The target was a YhbY family RNA-binding protein from Archaea.

Target sequence: MDKIKLKQHAKNLQPVLRIGKNGINENVVIEVEKLLKKRYIIKIKVLNNCPIEDIKQIIEFVLTKTGSELVSKVGNTFTIYRRKAKAK

Starting nanobody, numbered sequentially along the chain: QVQLVESGGGLVQAEGSLRLSCLVSGDDAMDYSLGWYRQAPGKQREFVARIGFLGTTEYADSVRGRFTISKDNSKKTLYLQMGSLQPEDTAVYYCRLRSYGDYWGQGTQVTVSS

Modelled complex:
Amino acid sequence: MDKIKLKQHAKNLQPVLRIGKNGINENVVIEVEKLLKKRYIIKIKVLNNCPIEDIKQIIEFVLTKTGSELVSKVGNTFTIYRRKAKAK
Amino acid sequence: QVQLVESGGGLVQAEGSLRLSCLVSGDDAMDYSLGWYRQAPGKQREFVARIGFLGTTEYADSVRGRFTISKDNSKKTLYLQMGSLQPEDTAVYYCRLRSYGDYWGQGTQVTVSS
Repeated sequence: MDKIKLKQHAKNLQPVLRIGKNGINENVVIEVEKLLKKRYIIKIKVLNNCPIEDIKQIIEFVLTKTGSELVSKVGNTFTIYRRKAKAK
Repeated sequence: QVQLVESGGGLVQAEGSLRLSCLVSGDDAMDYSLGWYRQAPGKQREFVARIGFLGTTEYADSVRGRFTISKDNSKKTLYLQMGSLQPEDTAVYYCRLRSYGDYWGQGTQVTVSS
């Protein structure tokens, strides 16, 4: 799958996870992992009540903790990719 | 069966260059997030650079513009080209593979003398 196709796909995604007043923590990692196990690409929205001002810090935390790759960032949303695990 | 083996560390003078290599074994390992971290004496391990399956790169602000991460899928090797090296870059550099598991190499020492 190439990056151009992934970016086009990302335009049509709806956020499946919202990061709000509790910011980034291990619960966020757990939810991202669950979503990535079912999907290879997901969109995440950072809500205005999030205490972390710089979305780049949020993105770095998620990429580092989940081993995902940034596909795109638009405003307060970002889209990440990770190859789905093979069943054995 | 995932193994990561770093090489290319050594002693270099300030403003010098080094290229680190990491041989990556494991099925589909090059399809996941690969990166470099470093740990100086008395400090916590810190992120240096990462590269994903699609070629997207990220760098720590302290190395941006001086270091370049790359990979060669056919050779199953991750690289870090380090330029304009300073004494503050002295550290053990670790290769990391983050798939559904989290795998680290043994590290390679980089020492930058003034």

All structures and outcomes here came from computational prediction, and none was measured in an assay.

## Mutant 1: S33G

With S33G in place, the binder was predicted to underperform the starting design. S33, in CDR1, had rested against target loop residue G67. With glycine there, the complex could not be placed reliably, so the lost packing was only a possible cause.

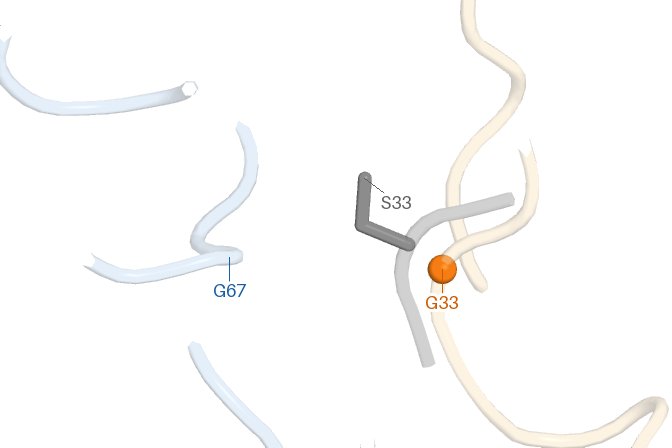
S33G beside target G67, with the old side chain gray, the new one orange and target residues blue. Dashes in these pictures mark polar contacts in a single prediction; the text follows the consensus of the predictions, so the two can differ.

## Mutant 2: F53N

Carrying F53N, the binder was expected to attach more firmly. In CDR2, F53 had packed against target Y81 and made a backbone hydrogen bond to target E69. Asparagine kept that bond and replaced the packing with a hydrogen bond to Y81, suggesting that a compact polar group suited this spot. This mutant became the working design.

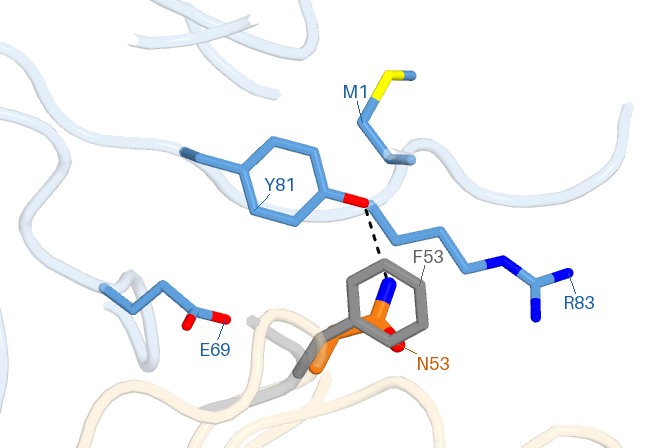
F53N with target E69, Y81 and R83.

## Mutant 3: S33G

S33G, now on the F53N background, likely disfavored complex formation by a wide margin. Serine had still been touching target G67, and removing its side chain again left no dependable model of the complex.

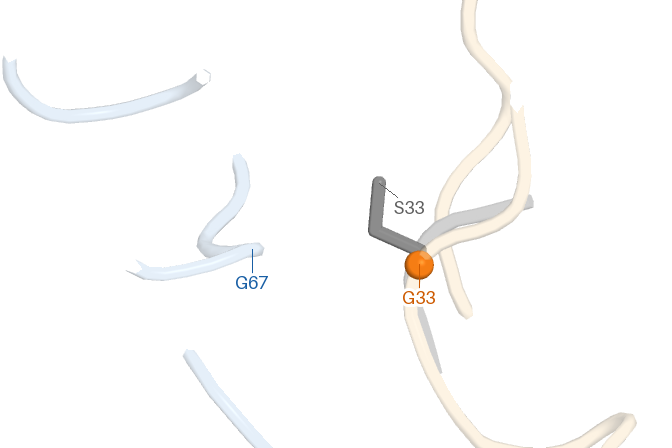
S33G next to target G67.

## Mutant 4: R98L

With R98L in place, the binder far outperformed the working design in the prediction. R98, in CDR3, had formed a salt bridge with target E33, hydrogen-bonded to the K65 backbone and packed on T66 and G67, but it also lay near the target's positively charged R82. Leucine instead packed against target T64 and made a main-chain hydrogen bond with G67.

The binder shifted as well. Its Y32 gained a hydrogen bond to target E33 and packing on G67, its D31 reached the target's A85 backbone, and its D28 lost salt bridges to target R83 and K86. Relief of charge repulsion and a better fit may both have contributed. The working design now carried F53N/R98L.

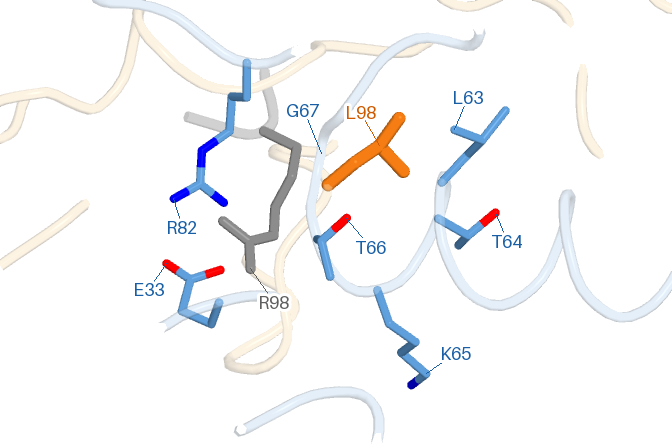
R98L among target E33, T64, G67 and R82.

## Mutant 5: L98S

Carrying L98S, the binder was predicted to attach far less firmly. Leucine had supplied contacts with target T64 and G67, whereas serine gave no trustworthy pose. Since serine is also uncharged, removing arginine's charge was apparently not enough, and leucine's nonpolar bulk probably mattered.

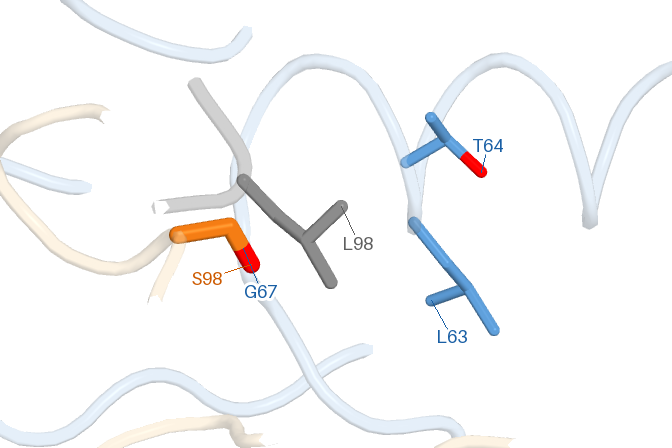
L98S near target L63, T64 and G67.

## Mutant 6: L54E

L54E likely disfavored complex formation strongly. L54, in CDR2, had nestled against target L6, E69 and Y81, with a backbone hydrogen bond to E69. The mutant's placement was uncertain, but a carboxylate would plausibly be unwelcome on a largely nonpolar patch beside another glutamate.

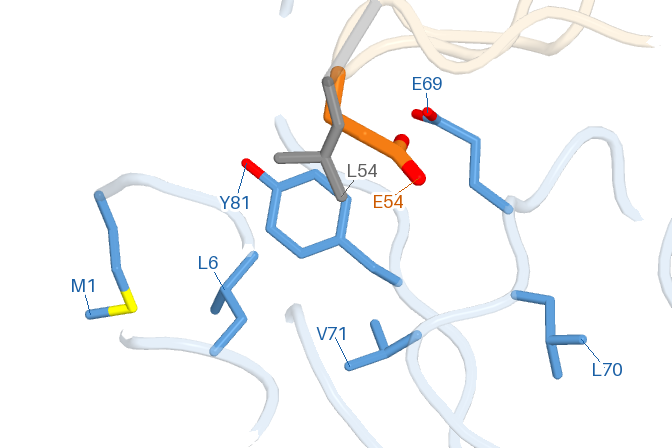
L54E laid onto the earlier pose, with target L6, E69 and Y81.

## Mutant 7: Y100R

With Y100R in place, the binder roughly matched the working design's predicted binding. Y100, in CDR3, had packed on target helix residues E26 and V29 and hydrogen-bonded to E26. Arginine formed a salt bridge with E26, lay against V29 and I30, and kept the main-chain bond to target K65. Elsewhere, binder Y32 lost its hydrogen bond to target E33. The changes seemed to balance, and the edit was not kept.

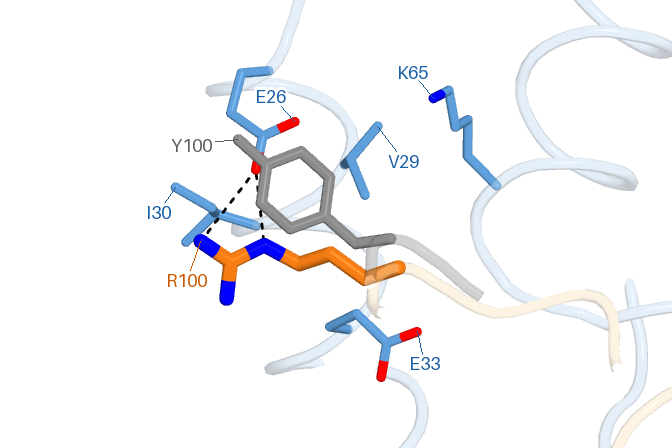
Y100R with target E26, V29, I30 and K65.

## Mutant 8: D31Y

Carrying D31Y, the binder was expected to attach less firmly. D31, in CDR1, had hydrogen-bonded to the backbone of target A85. Tyrosine lay along target R83, K84 and A85 without that bond, and binder Y32 lost its bond to target E33. The added packing apparently did not replace the polar contacts, and aspartate may also have better suited this basic stretch.

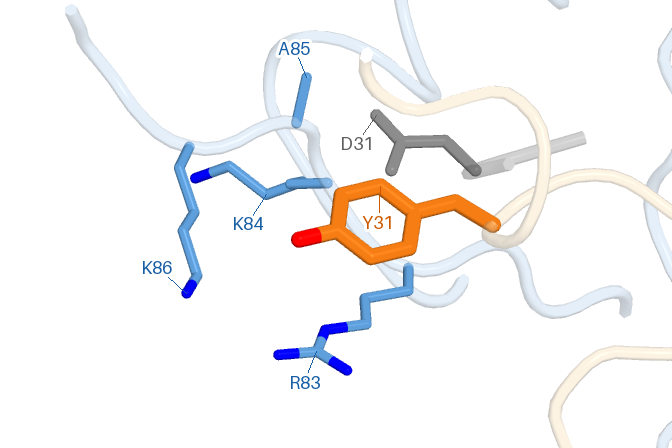
D31Y beside target R83, K84, A85 and K86.

## Mutant 9: Y32D

Y32D likely made complex formation much less favorable. The CDR1 tyrosine had packed on target G67 and R82 and hydrogen-bonded to E33. Aspartate formed a salt bridge with target R83 instead, and the binder shifted. Binder R50 regained contacts with target L63 and T64, and binder N53 with Y81, but binder D31 and S33 lost their hydrogen bonds to target A85 and G67. The gains seemed a poor trade for CDR1's hold on the target loops.

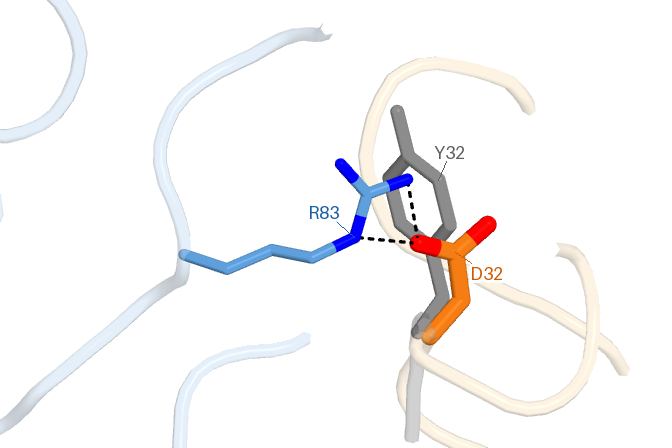
Y32D near target R83, with the old binder laid onto the new pose.

## Mutant 10: Y32N

With Y32N in place, the binder was predicted to fall far short of the working design. Asparagine made no lasting contact with the target, the pose moved, and binder D31 again lost its bond to target A85. A neutral replacement thus also fared badly, pointing to tyrosine's size and ring packing as the missing features.

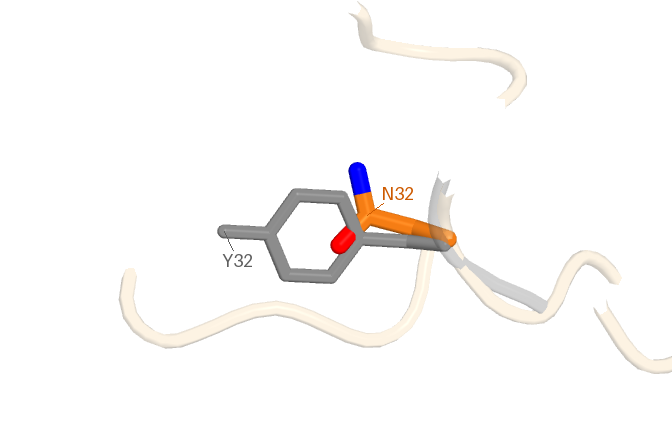
Y32N, with the old binder laid onto the new pose and no target residue close enough to draw.

## Mutant 11: N53S

Carrying N53S, the binder was modelled as attaching less firmly. In the working design, N53 no longer bonded to target Y81 and made only its backbone bond to E69, which serine kept. The losses lay elsewhere: binder D31's bond to target A85 and binder Y32's packing on G67. Asparagine may have helped position CDR1, though the local contacts did not explain the result.

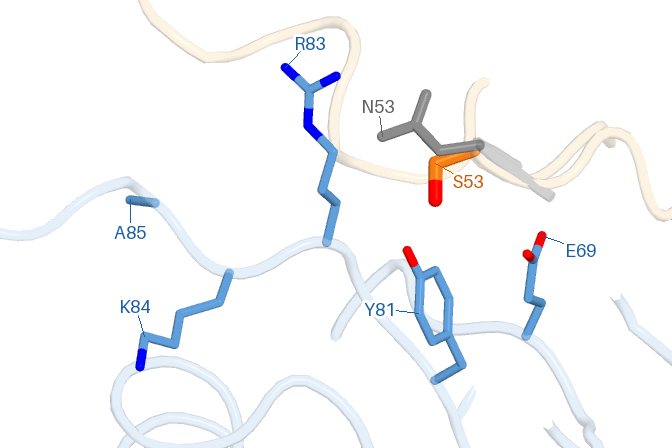
N53S with target E69, Y81 and R83.

## Mutant 12: R50H

R50H likely disfavored complex formation heavily. R50, in CDR2, had formed a salt bridge with target helix residue E60. No reliable arrangement emerged with histidine, which is shorter and mostly neutral and probably could not maintain that pairing.

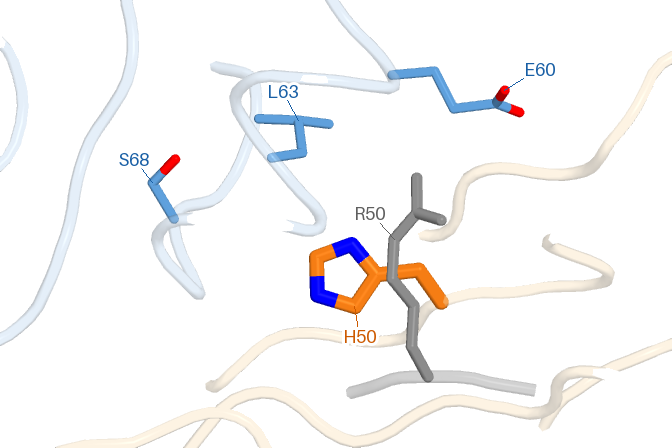
R50H near target E60, L63 and S68.

## Mutant 13: S33G

With S33G on the F53N/R98L background, the binder was predicted to underperform the working design greatly. By then, S33 packed on target G67 and hydrogen-bonded to the backbone of G67 and S68. Glycine retained only the bond between the two main chains at G67, and binder D31 lost its bond to target A85. The serine side chain appeared to fasten CDR1 to the target's backbone.

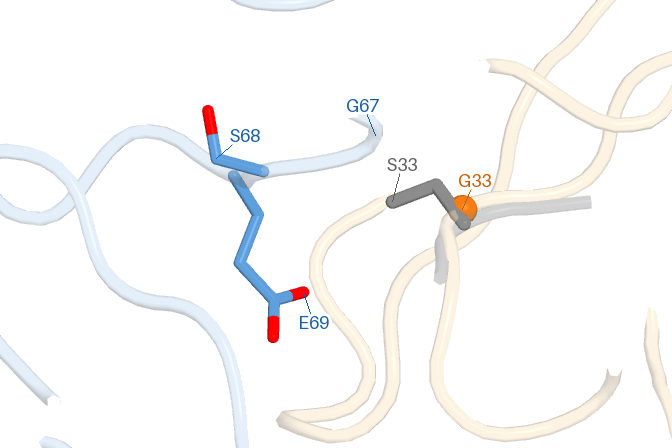
S33G with target G67, S68 and E69.

## Mutant 14: N53R

Carrying N53R, the binder was expected to attach much less firmly. N53 had made a backbone bond to target E69, while the arginine mutant could not be docked with confidence. A long, positive side chain may have been crowded or repelled near target R82, R83 and K84.

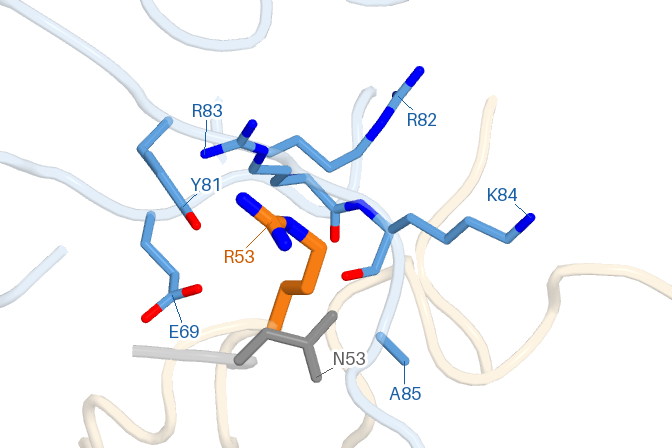
N53R laid onto the earlier pose, with target E69, Y81 and R82 to K84.

## Mutant 15: S33Q

S33Q likely disfavored complex formation sharply. The binder adopted a different pose, in which glutamine packed on target L63 and bonded to the S68 backbone but had none of serine's contacts with G67. Taken with glycine, this suggested a site that needed a hydrogen-bonding side chain yet had room only for a short one.

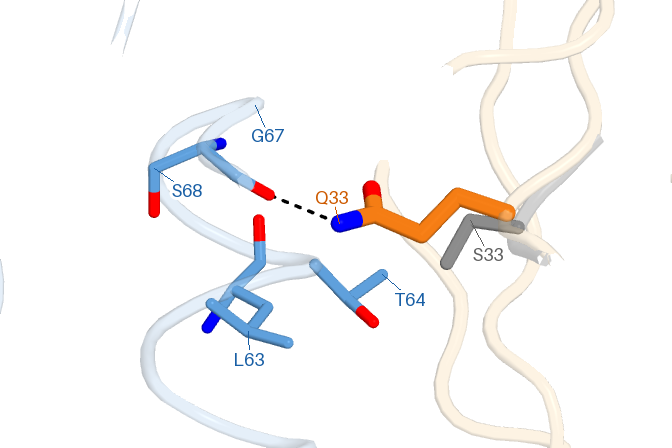
S33Q with target L63, G67 and S68, the old binder laid onto the new pose.

## Mutant 16: Y100H

With Y100H in place, the binder was predicted to perform about as well as the working design. Histidine reproduced tyrosine's hydrogen bond to target E26, its packing on E26 and V29, and its main-chain bond to K65. This likely explained the tie, and tyrosine was retained.

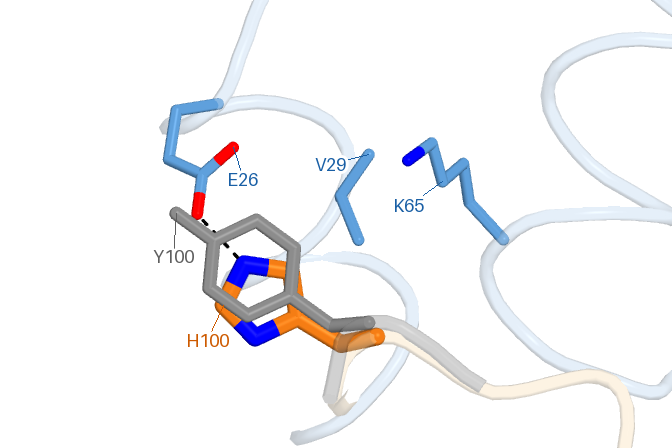
Y100H with target E26, V29 and K65.

## The final design

The best design overall was F53N/R98L, with a confidently modelled interface and far better predicted binding than the start.

Final sequence: QVQLVESGGGLVQAEGSLRLSCLVSGDDAMDYSLGWYRQAPGKQREFVARIGNLGTTEYADSVRGRFTISKDNSKKTLYLQMGSLQPEDTAVYYCRLLSYGDYWGQGTQVTVSS

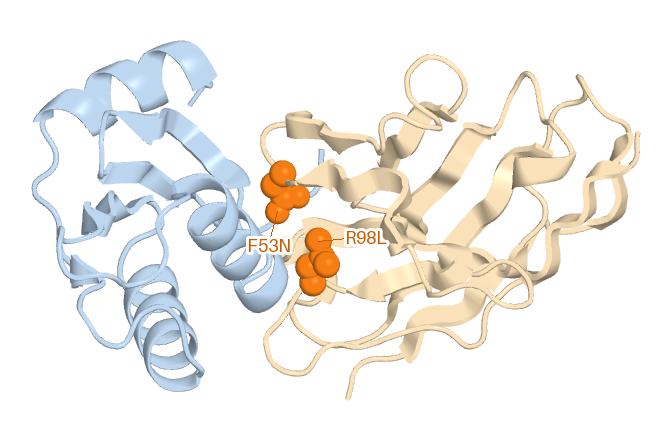
The final complex, with the target pale blue, the binder pale orange and the F53N and R98L side chains as orange spheres.

## What this target wants

The predictions favored a close fit around target G67, made by binder positions 32, 33 and 98. They preferred tyrosine at 32 to pack on the target, serine at 33 to bond to its backbone, and nonpolar leucine at 98 against target T64. Small polar residues at 32, glycine or glutamine at 33, and arginine or serine at 98 were disfavored.

Around that center, the models favored binder R50 paired with target E60, nonpolar L54 against target L6 and Y81, and D31 bonded to the target's A85 backbone. Histidine at 50, glutamate at 54 and tyrosine at 31 were the changes to avoid. At binder position 53, the medium-sized neutral amide of asparagine was preferred to phenylalanine, serine and arginine. Binder T56 also hydrogen-bonded to target K3 and E69 but was never varied.

Binder position 100 was the most tolerant, accepting tyrosine, histidine or arginine, each able to lie on target V29 and make a polar contact with E26. New salt bridges alone brought no predicted gain, and the models favored preserving the packing and backbone hydrogen bonds around target G67.